# Side-chain changes in a minibinder against an aphid MD-2-related protein

The target is an MD-2-related lipid-recognition domain-containing protein from Aphididae.

Target sequence: MILFWIILGLLSLSESQKSFLPNLPAGEYRIVYDAVYNCKYSKNNLVEVNLYFSKKSNNMTEVKGNFTLHIPVDDDLNLEVNFSSWSLRGGWVKNSFVQNFDKMCTNLKMLAGKAWSPFVEAFHVPTNKCPIPKGTYTTKGIDVRVVDGNNFPKVFFYGKYKLEMKIKFKNNTLVGCEALEIRVVRPWELPNF

Starting binder: SMTEAMVFYYGPLKFVAENRIKEIEEMEEPSDEEKEELEILKAQLEIIKEELKINQEEFKRQQ

Modelled complex:
């Protein structure tokens, strides 16, 4: 128990010291949402996503658009999330971090966390529960900061990143794919505008 | 759950730390700043690994 408190104290000092050191690669951060788009190799998707970011002010970004489900989003689908870094030399690093989930709807709800209900409500989805039925769901805008209630890491590495979400049948057939590009920036950095 | 979400978000953090460590270790002549960064990254990576291990073990117990 005493050793545990010593370790926590050392972690706290290290974290504090990093906040004051110039040119630290990681630290306190905020997320700038740059783009959301369909993966280019994905065509004729049964899950169609037509979303975009709208900058309402220097401090506010909204997600707008629609998505169309030609099949329900349910737990017979699989979800693959691919995380990529932008390299120092330019271009997406070939080595990426991939996480796979069965029971797509249940796991997507879990990953969305506190953002699930605001998202479902903003798109006028008729249920808060899985499965999400077939249909076209449209929003006039939802503030991206609904995700701030989630338990993200307290520190992250500054840089440019991409998340690619692939929706698949159990036989690995791709039925939808959406890419999200973000920047992790220092809290005092101005948004691009 | 919160534990499951933490496992999801800490994976990318570990991945980025490991990639930057590898990049610096492969340098023939890293600067003094890069050497200091490497030590910070290694310490951060051990913290990330321990947090990830704790949360993965908790997640498995809840299955």
């Amino acid at each position: 128990m005493i050793l545990f408190w010593i370790i926590l104290g050392l972690l706290s000092l290290s974290e504090s010291q990093k906040s004051f050191l110039p040119n630290l690669p990681a630290g306190e951060y905020r997320i700038v949402y740059d783009a959301v788009y369909n993966c280019k190799y994905s065509k004729n998707n049964l899950v169609e996503v037509n979303l975009y970011f709208s900058k309402k002010s220097n401090n506010m970004t909204e997600v707008k658009g629609n998505f169309t489900l030609h099949i329900p989003v349910d737990d017979d689908l699989n979800l693959e999330v691919n995380f990529s870094s932008w390299s120092l030399r330019g271009g997406w690093v070939k080595n990426s971090f991939v996480q796979n989930f069965d029971k797509m709807c249940t796991n997507l709800k879990m990953l969305a966390g506190k953002a699930w209900s605001p998202f479902v409500e903003a798109f006028h989805v008729p249920t808060n529960k899985c499965p999400i039925p077939k249909g076209t769901y449209t929003t006039k805008g939802i503030d991206v900061r609904v995700v701030d209630g989630n338990n993200f890491p307290k520190v992250f590495f500054y840089g440019k990143y991409k998340l690619e979400m692939k929706i698949k049948f159990k036989n690995n057939t791709l039925v939808g794919c959406e890419a999200l590009e973000i920047r992790v920036v220092r809290p005092w950095e101005l948004p691009n505008f | 759950s919160m534990t499951e979400a933490m496992v999801f978000y800490y994976g990318p953090l570990k991945f980025v730390a490991e990639n930057r460590i590898k990049e610096i270790e492969e340098m023939e002549e890293p600067s003094d700043e890069e050497k200091e960064e490497l030590e910070i990254l290694k310490a951060q990576l051990e913290i990330i690994k321990e947090e990830l291990k704790i949360n993965q073990e908790e997640f498995k117990r809840q299955q």

Every structure and binding effect here is a prediction model's presumably reasonable guess, and none has been measured.

## Step 1: Gln44→Met

Gln44, on the binder's second helix, only grazes target Ala26 and Phe157. All told, the Gln44→Met variant is predicted to bind more strongly, and it becomes the baseline.

Methionine settles against both residues, probably because a flexible, nonpolar side chain suits them better than an amide does. Binder Arg20 and Glu23 also gain hydrogen bonds to the target backbone at Tyr158 and Leu88, respectively.

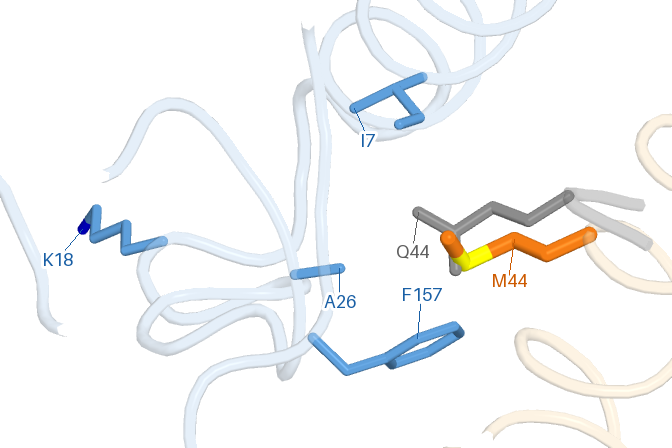
Gln44→Met, with the old side chain gray, the new one orange, and target residues including Ala26 and Phe157 blue. Dashes in these pictures mark polar contacts in a single prediction; the discussion ignores those that don't recur across predictions.

## Step 2: Ile40→Met

In the baseline, Ile40 on helix 2 has no consistent target partner. Ile40→Met: no predicted change in binding.

Methionine finds no partner either, and isoleucine stays. The hydrogen bonds just gained disappear without apparent cost, so they may contribute little.

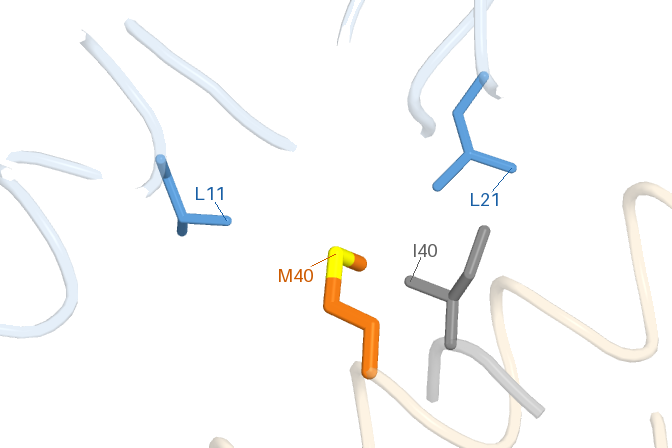
Ile40→Met, with target Leu11 and Leu21.

## Step 3: Tyr9→Trp and Met44→Asn

Tyr9, on helix 1, hydrogen-bonds to the backbone of target Leu111 and lies against Asn151, Phe152 and Pro153. Binder Met44 meets target Ala26 and Phe157. This variant is one to drop, as it is expected to bind worse.

Tryptophan keeps Phe152 and Pro153 but loses the hydrogen bond, asparagine makes no lasting contact, and the binder moves. Losing either the hydroxyl or the methionine packing could be responsible.

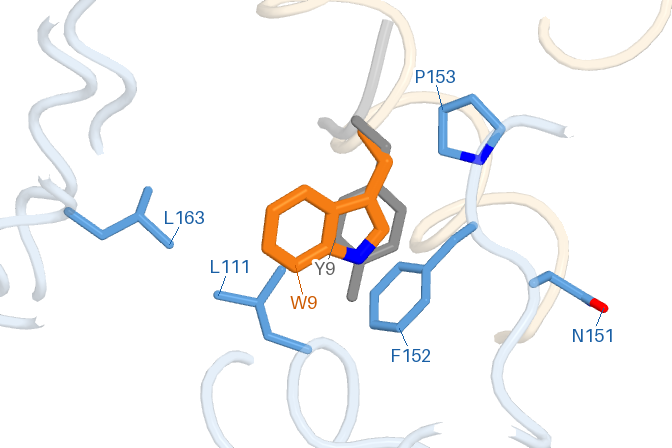
Tyr9→Trp, with target Leu111, Asn151, Phe152 and Pro153.

## Step 4: Glu37→Leu

Glu37, on helix 2, rests against target Pro25. With leucine there, the design is modelled as a far tighter binder than the baseline, and the change carries forward.

Leucine touches the same proline, so the contacts alone don't explain the gain. Plausibly, the nonpolar ring prefers a hydrocarbon neighbour to a carboxylate, which is costly to shield from water.

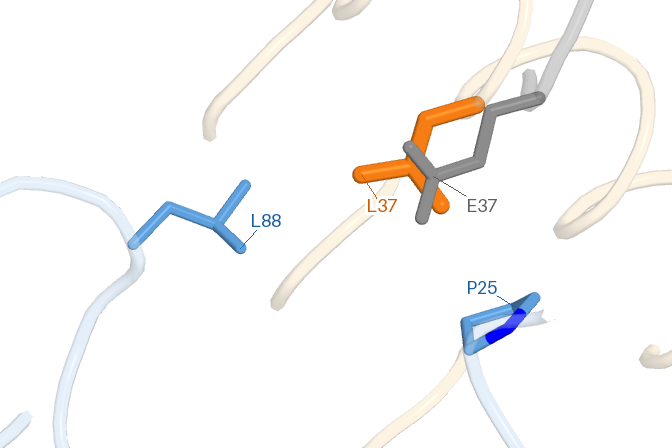
Glu37→Leu, with target Pro25 and Leu88.

## Step 5: Phe8→Arg

Phe8, on helix 1, sits against target Gln99, Phe101 and Leu111. The Phe8→Arg variant is predicted to perform on par with the baseline, so phenylalanine stays.

Arginine keeps Phe101, loses Leu111 and adds a backbone hydrogen bond to Gln99, perhaps an even trade.

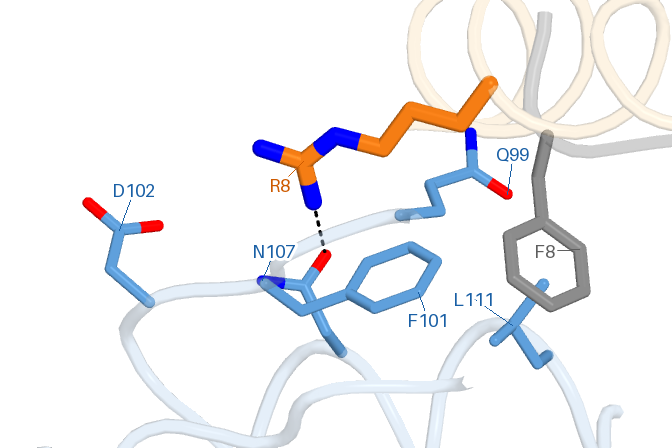
Phe8→Arg, with target Gln99, Phe101 and Leu111.

## Step 6: Tyr10→Phe and Glu51→Lys

Tyr10, on helix 1, has no regular target contact, while Glu51, on helix 2, just brushes target Ile2. All told, the variant is computed to bind no differently, and neither change is kept.

Neither new residue engages the target, which may be why even a charge reversal goes unnoticed.

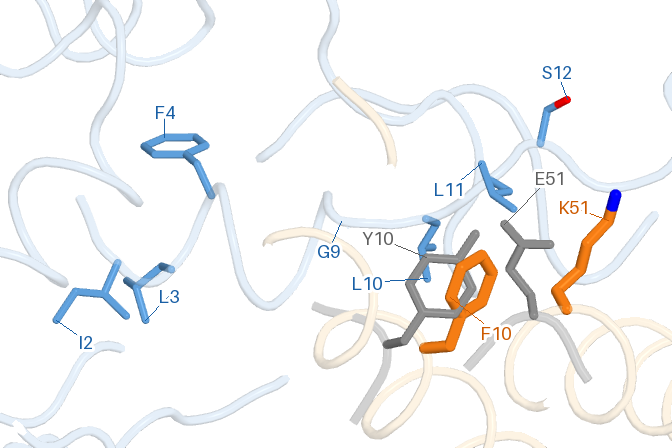
Tyr10→Phe and Glu51→Lys, with target residues including Ile2, Leu3 and Phe4.

## Step 7: Phe8→Met and Ile40→Val

Binder Phe8 contacts target Gln99, Phe101 and Leu111, and binder Ile40 now reaches target Pro25. Phe8→Met with Ile40→Val: no expected change in binding, and the baseline stands.

Both replacements are hydrophobic and keep those partners. Methionine adds a backbone hydrogen bond to Gln99 without evident benefit.

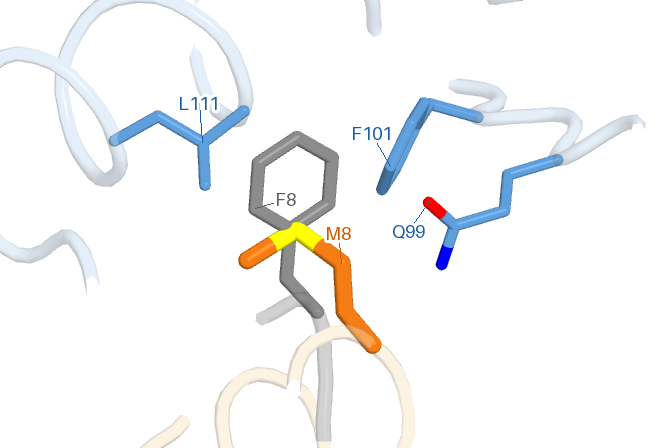
Phe8→Met, with target Gln99, Phe101 and Leu111.

## Step 8: Leu13→Ile

Leu13, on helix 1, leans on target Phe156 and Phe157. The Leu13→Ile variant brings no predicted gain or loss, so leucine remains.

Isoleucine meets both rings too, suggesting that either isomer supplies enough nonpolar surface.

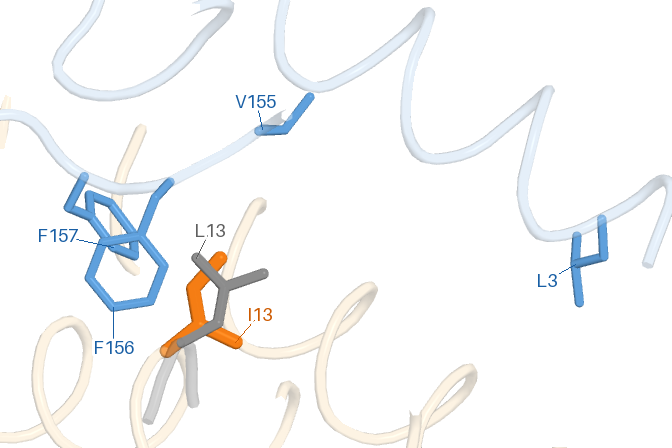
Leu13→Ile, with target Phe156 and Phe157.

## Step 9: Ile47→Ala

Ile47, on helix 2, touches target Leu3. With alanine there, the design is modelled to bind as tightly as the baseline, which is retained.

Alanine loses Leu3 and only skims target Ile6, so this contact with the target's N-terminus seems dispensable.

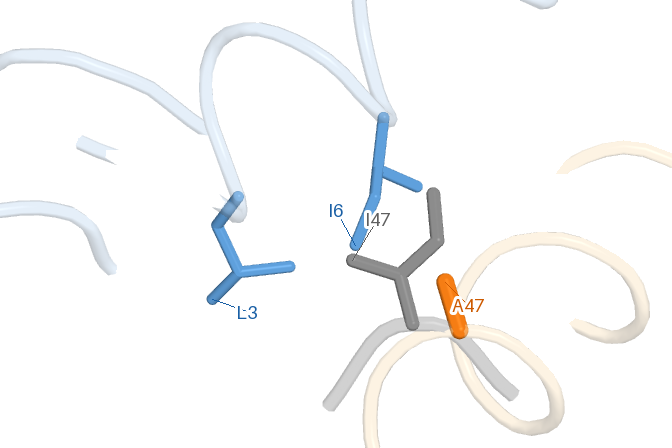
Ile47→Ala, with target Leu3 and Ile6.

## Step 10: Phe8→Trp

Tryptophan replaces binder Phe8 beside target Gln99, Phe101 and Leu111. Against the target, the variant is expected to match the baseline, and it is not adopted.

The larger ring exchanges Leu111 for target Phe152, apparently swapping one hydrophobic contact for a comparable one.

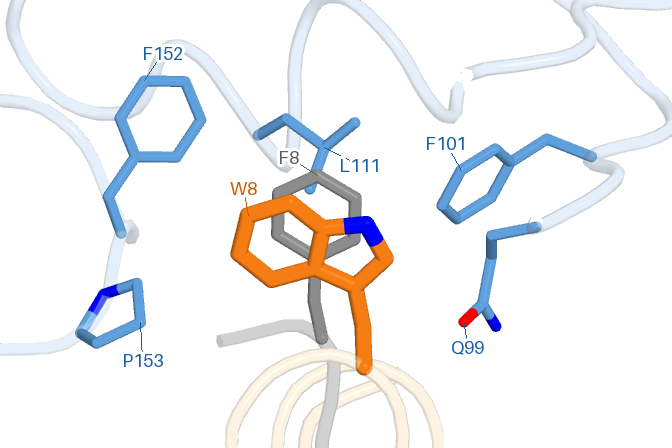
Phe8→Trp, with target Gln99, Phe101, Leu111 and Phe152.

## Step 11: Met27→Phe

Met27, in the loop between the binder's helices, lies against target Arg89. All told, the Met27→Phe variant is predicted to bind no differently, so methionine stays.

The ring contacts the same arginine and finds no additional partner.

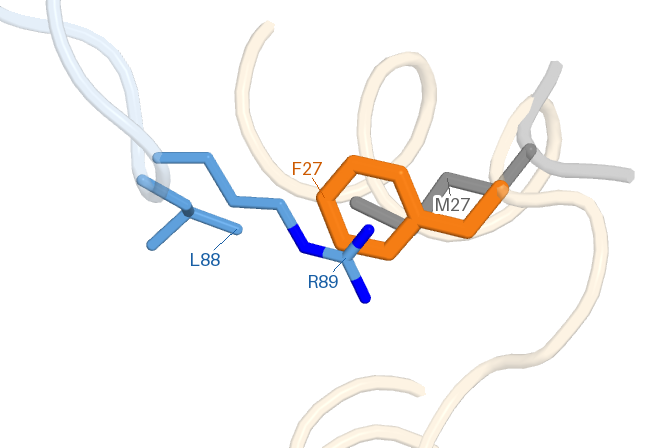
Met27→Phe, with target Leu88 and Arg89.

## Step 12: Val16→Phe

Val16, on helix 1, nestles among target Phe83, Phe157 and Tyr161. Val16→Phe: a worse binder by prediction, so valine is kept.

Phenylalanine reaches target Ser85 and Phe156 but leaves Phe157, and the binder repositions. Binder Phe15 loses target Phe83, and binder Arg20 loses its hydrogen bonds to target Tyr158 and Tyr161. The ring is probably too bulky for this spot.

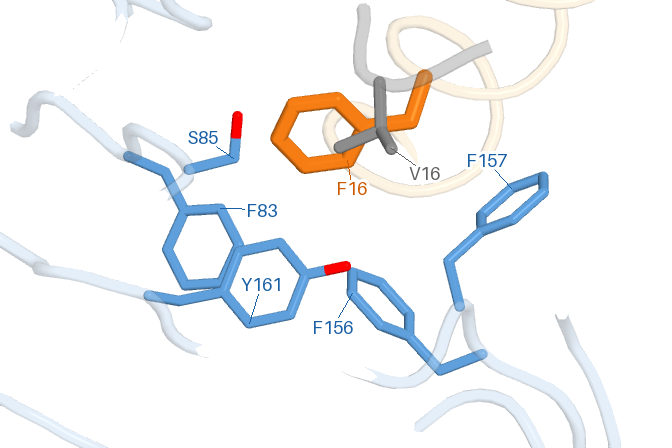
Val16→Phe, with target Phe83, Ser85, Phe156, Phe157 and Tyr161.

## Step 13: Val16→Leu and Leu41→Thr

Binder Val16 faces target Phe83, Phe157 and Tyr161, while Leu41 meets Phe157 from helix 2. This variant is dropped, with far worse computed binding.

Both replacements keep their partners, and leucine adds target Phe156, yet binder Phe15 and Arg20 lose the same interactions as in step 12. That points to crowding at position 16, though the smaller, more polar threonine may also cover Phe157 poorly. The two effects can't be separated here.

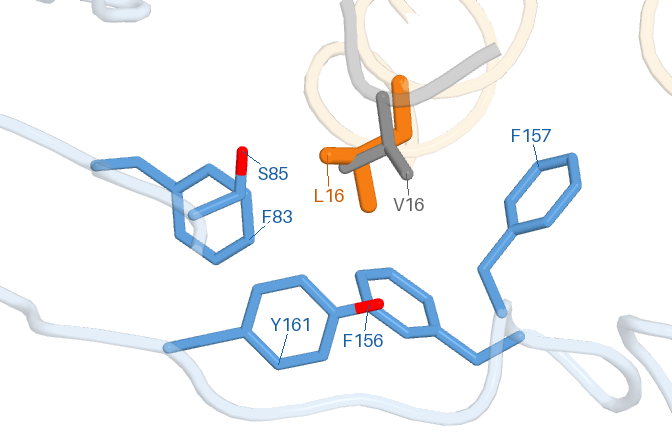
Val16→Leu, with target Phe83, Phe156, Phe157 and Tyr161.

## Step 14: Ile47→Ser

Serine replaces binder Ile47, the neighbour of target Leu3. The resulting design is predicted to be as tight a binder as the baseline, and isoleucine remains.

Serine has only glancing contact with target Ile2 and Ile6. As with alanine, hydrophobic bulk seems unnecessary here.

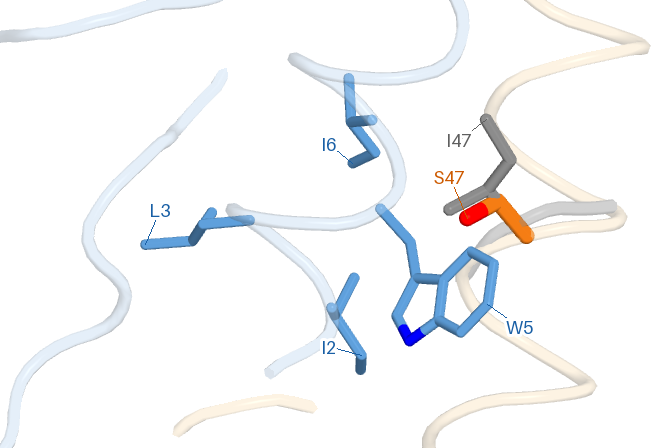
Ile47→Ser, with target Ile2, Leu3 and Ile6.

## Step 15: Phe8→Leu and Met27→Ser

Binder Phe8 touches target Gln99, Phe101 and Leu111, and binder Met27 touches target Arg89. The double variant is modelled to perform on par with the baseline and is set aside.

Leucine preserves the partners at position 8, while serine nearly lets go of Arg89, suggesting that this loop contact matters little.

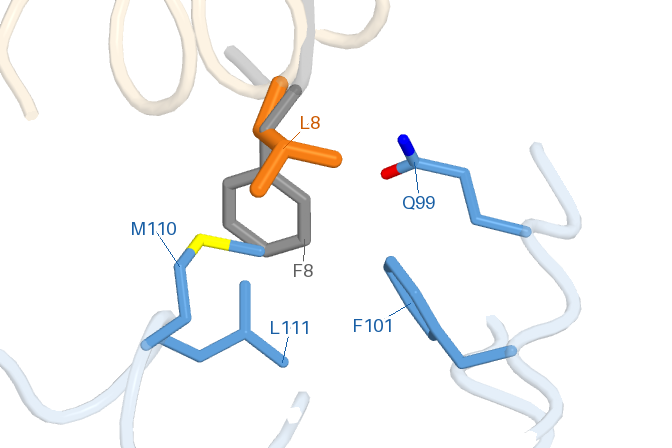
Phe8→Leu, with target Gln99, Phe101 and Leu111.

## Step 16: Gly11→Leu

Gly11, on helix 1, scarcely reaches target Phe97. All told, the Gly11→Leu variant is expected to bind no differently, so glycine stays.

Leucine does rest against Phe97, and the contacts don't explain why that brings no benefit.

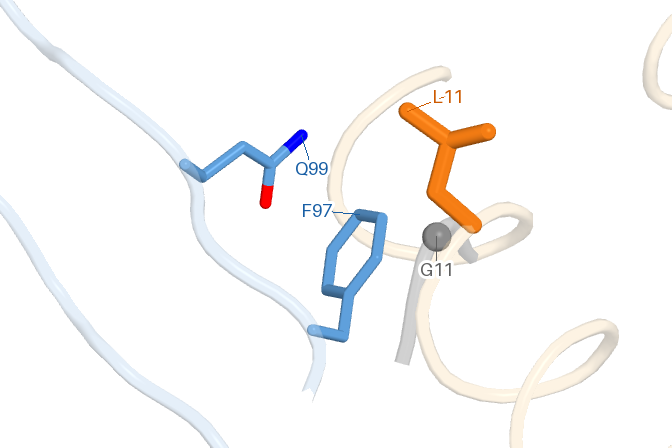
Gly11→Leu, with target Phe97 and Gln99.

## Step 17: Pro12→Ala and Ile54→Ala

Pro12, within helix 1, contacts target Phe83, Phe97 and Phe156, while Ile54, on helix 2, grazes target Ile2. Pro12→Ala with Ile54→Ala: a far better predicted binder, and the new baseline.

Ala12 keeps the same aromatic partners, and Ala54 has no stable contact. The binder resettles: its Ser1 gains a backbone hydrogen bond to target Asn107, its Met2 meets target Met110 and Asn151, and its Phe8 leaves target Leu111.

Proline lacks the backbone NH needed for helical hydrogen bonding, so alanine may let helix 1 lie more favorably along the target. Neither change is tested alone, however, so the credit belongs to the pair.

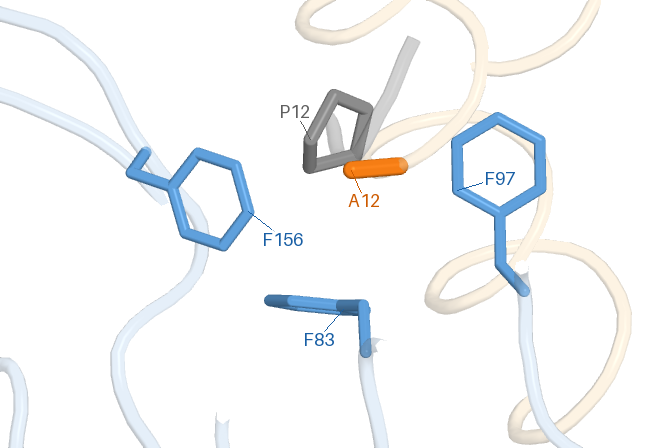
Pro12→Ala, with target Phe83, Phe97 and Phe156.

## Step 18: Glu23→Val

Glu23, late in helix 1, contacts target Ser87, Leu88 and Arg89 and hydrogen-bonds to the backbone of the latter two. The Glu23→Val variant shows no computed gain or loss, so glutamate is retained.

Valine still touches Leu88 and Arg89, without the hydrogen bonds. Those bonds may only just repay the cost of taking glutamate out of water.

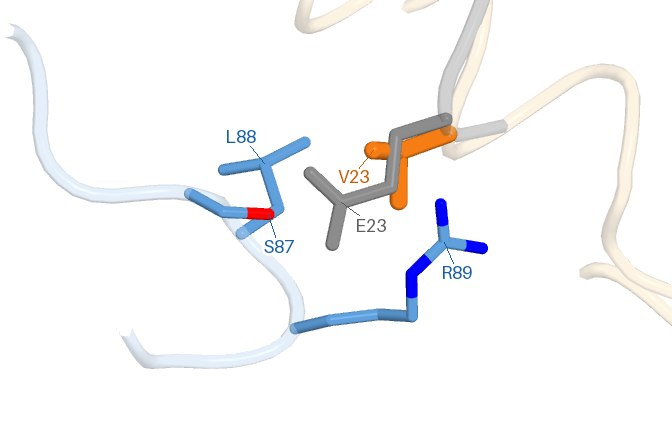
Glu23→Val, with target Ser87, Leu88 and Arg89.

## The final design and what the target wants

The best design comes from step 17, carries Pro12→Ala, Glu37→Leu, Gln44→Met and Ile54→Ala, and is predicted to bind far better than the start.

Final binder: SMTEAMVFYYGALKFVAENRIKEIEEMEEPSDEEKELLEILKAMLEIIKEELKANQEEFKRQQ

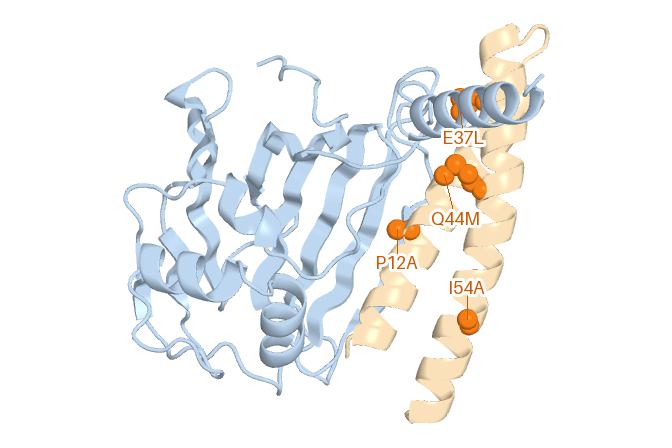
The final complex, with the target pale blue, the binder pale orange, and side chains that differ from the start as orange spheres.

The predictions favor nonpolar coverage of the target's aromatic surface. On helix 1, binder Phe8, Tyr9, Ala12, Leu13, Phe15 and Val16 cover a patch that includes target Phe83, Phe97, Phe101, Phe152, Phe156 and Phe157. From helix 2, Leu41 and Met44 close over Phe157, and Leu37 covers target Pro25. Binder Arg20 adds hydrogen bonds to target Tyr158 and Tyr161.

The preferred binder side chains are leucine over glutamate at 37, methionine over glutamine at 44, compact valine at 16, and alanine at 12 together with alanine at 54. Position 8 accepts varied side chains, at least before step 17, and the changes tried at 10, 11, 13, 23, 27, 40, 47 and 51 make little predicted difference. The predictions argue against enlarging Val16. They also disfavor tryptophan at 9 and small polar residues at 41 or 44, although that evidence comes only from paired changes.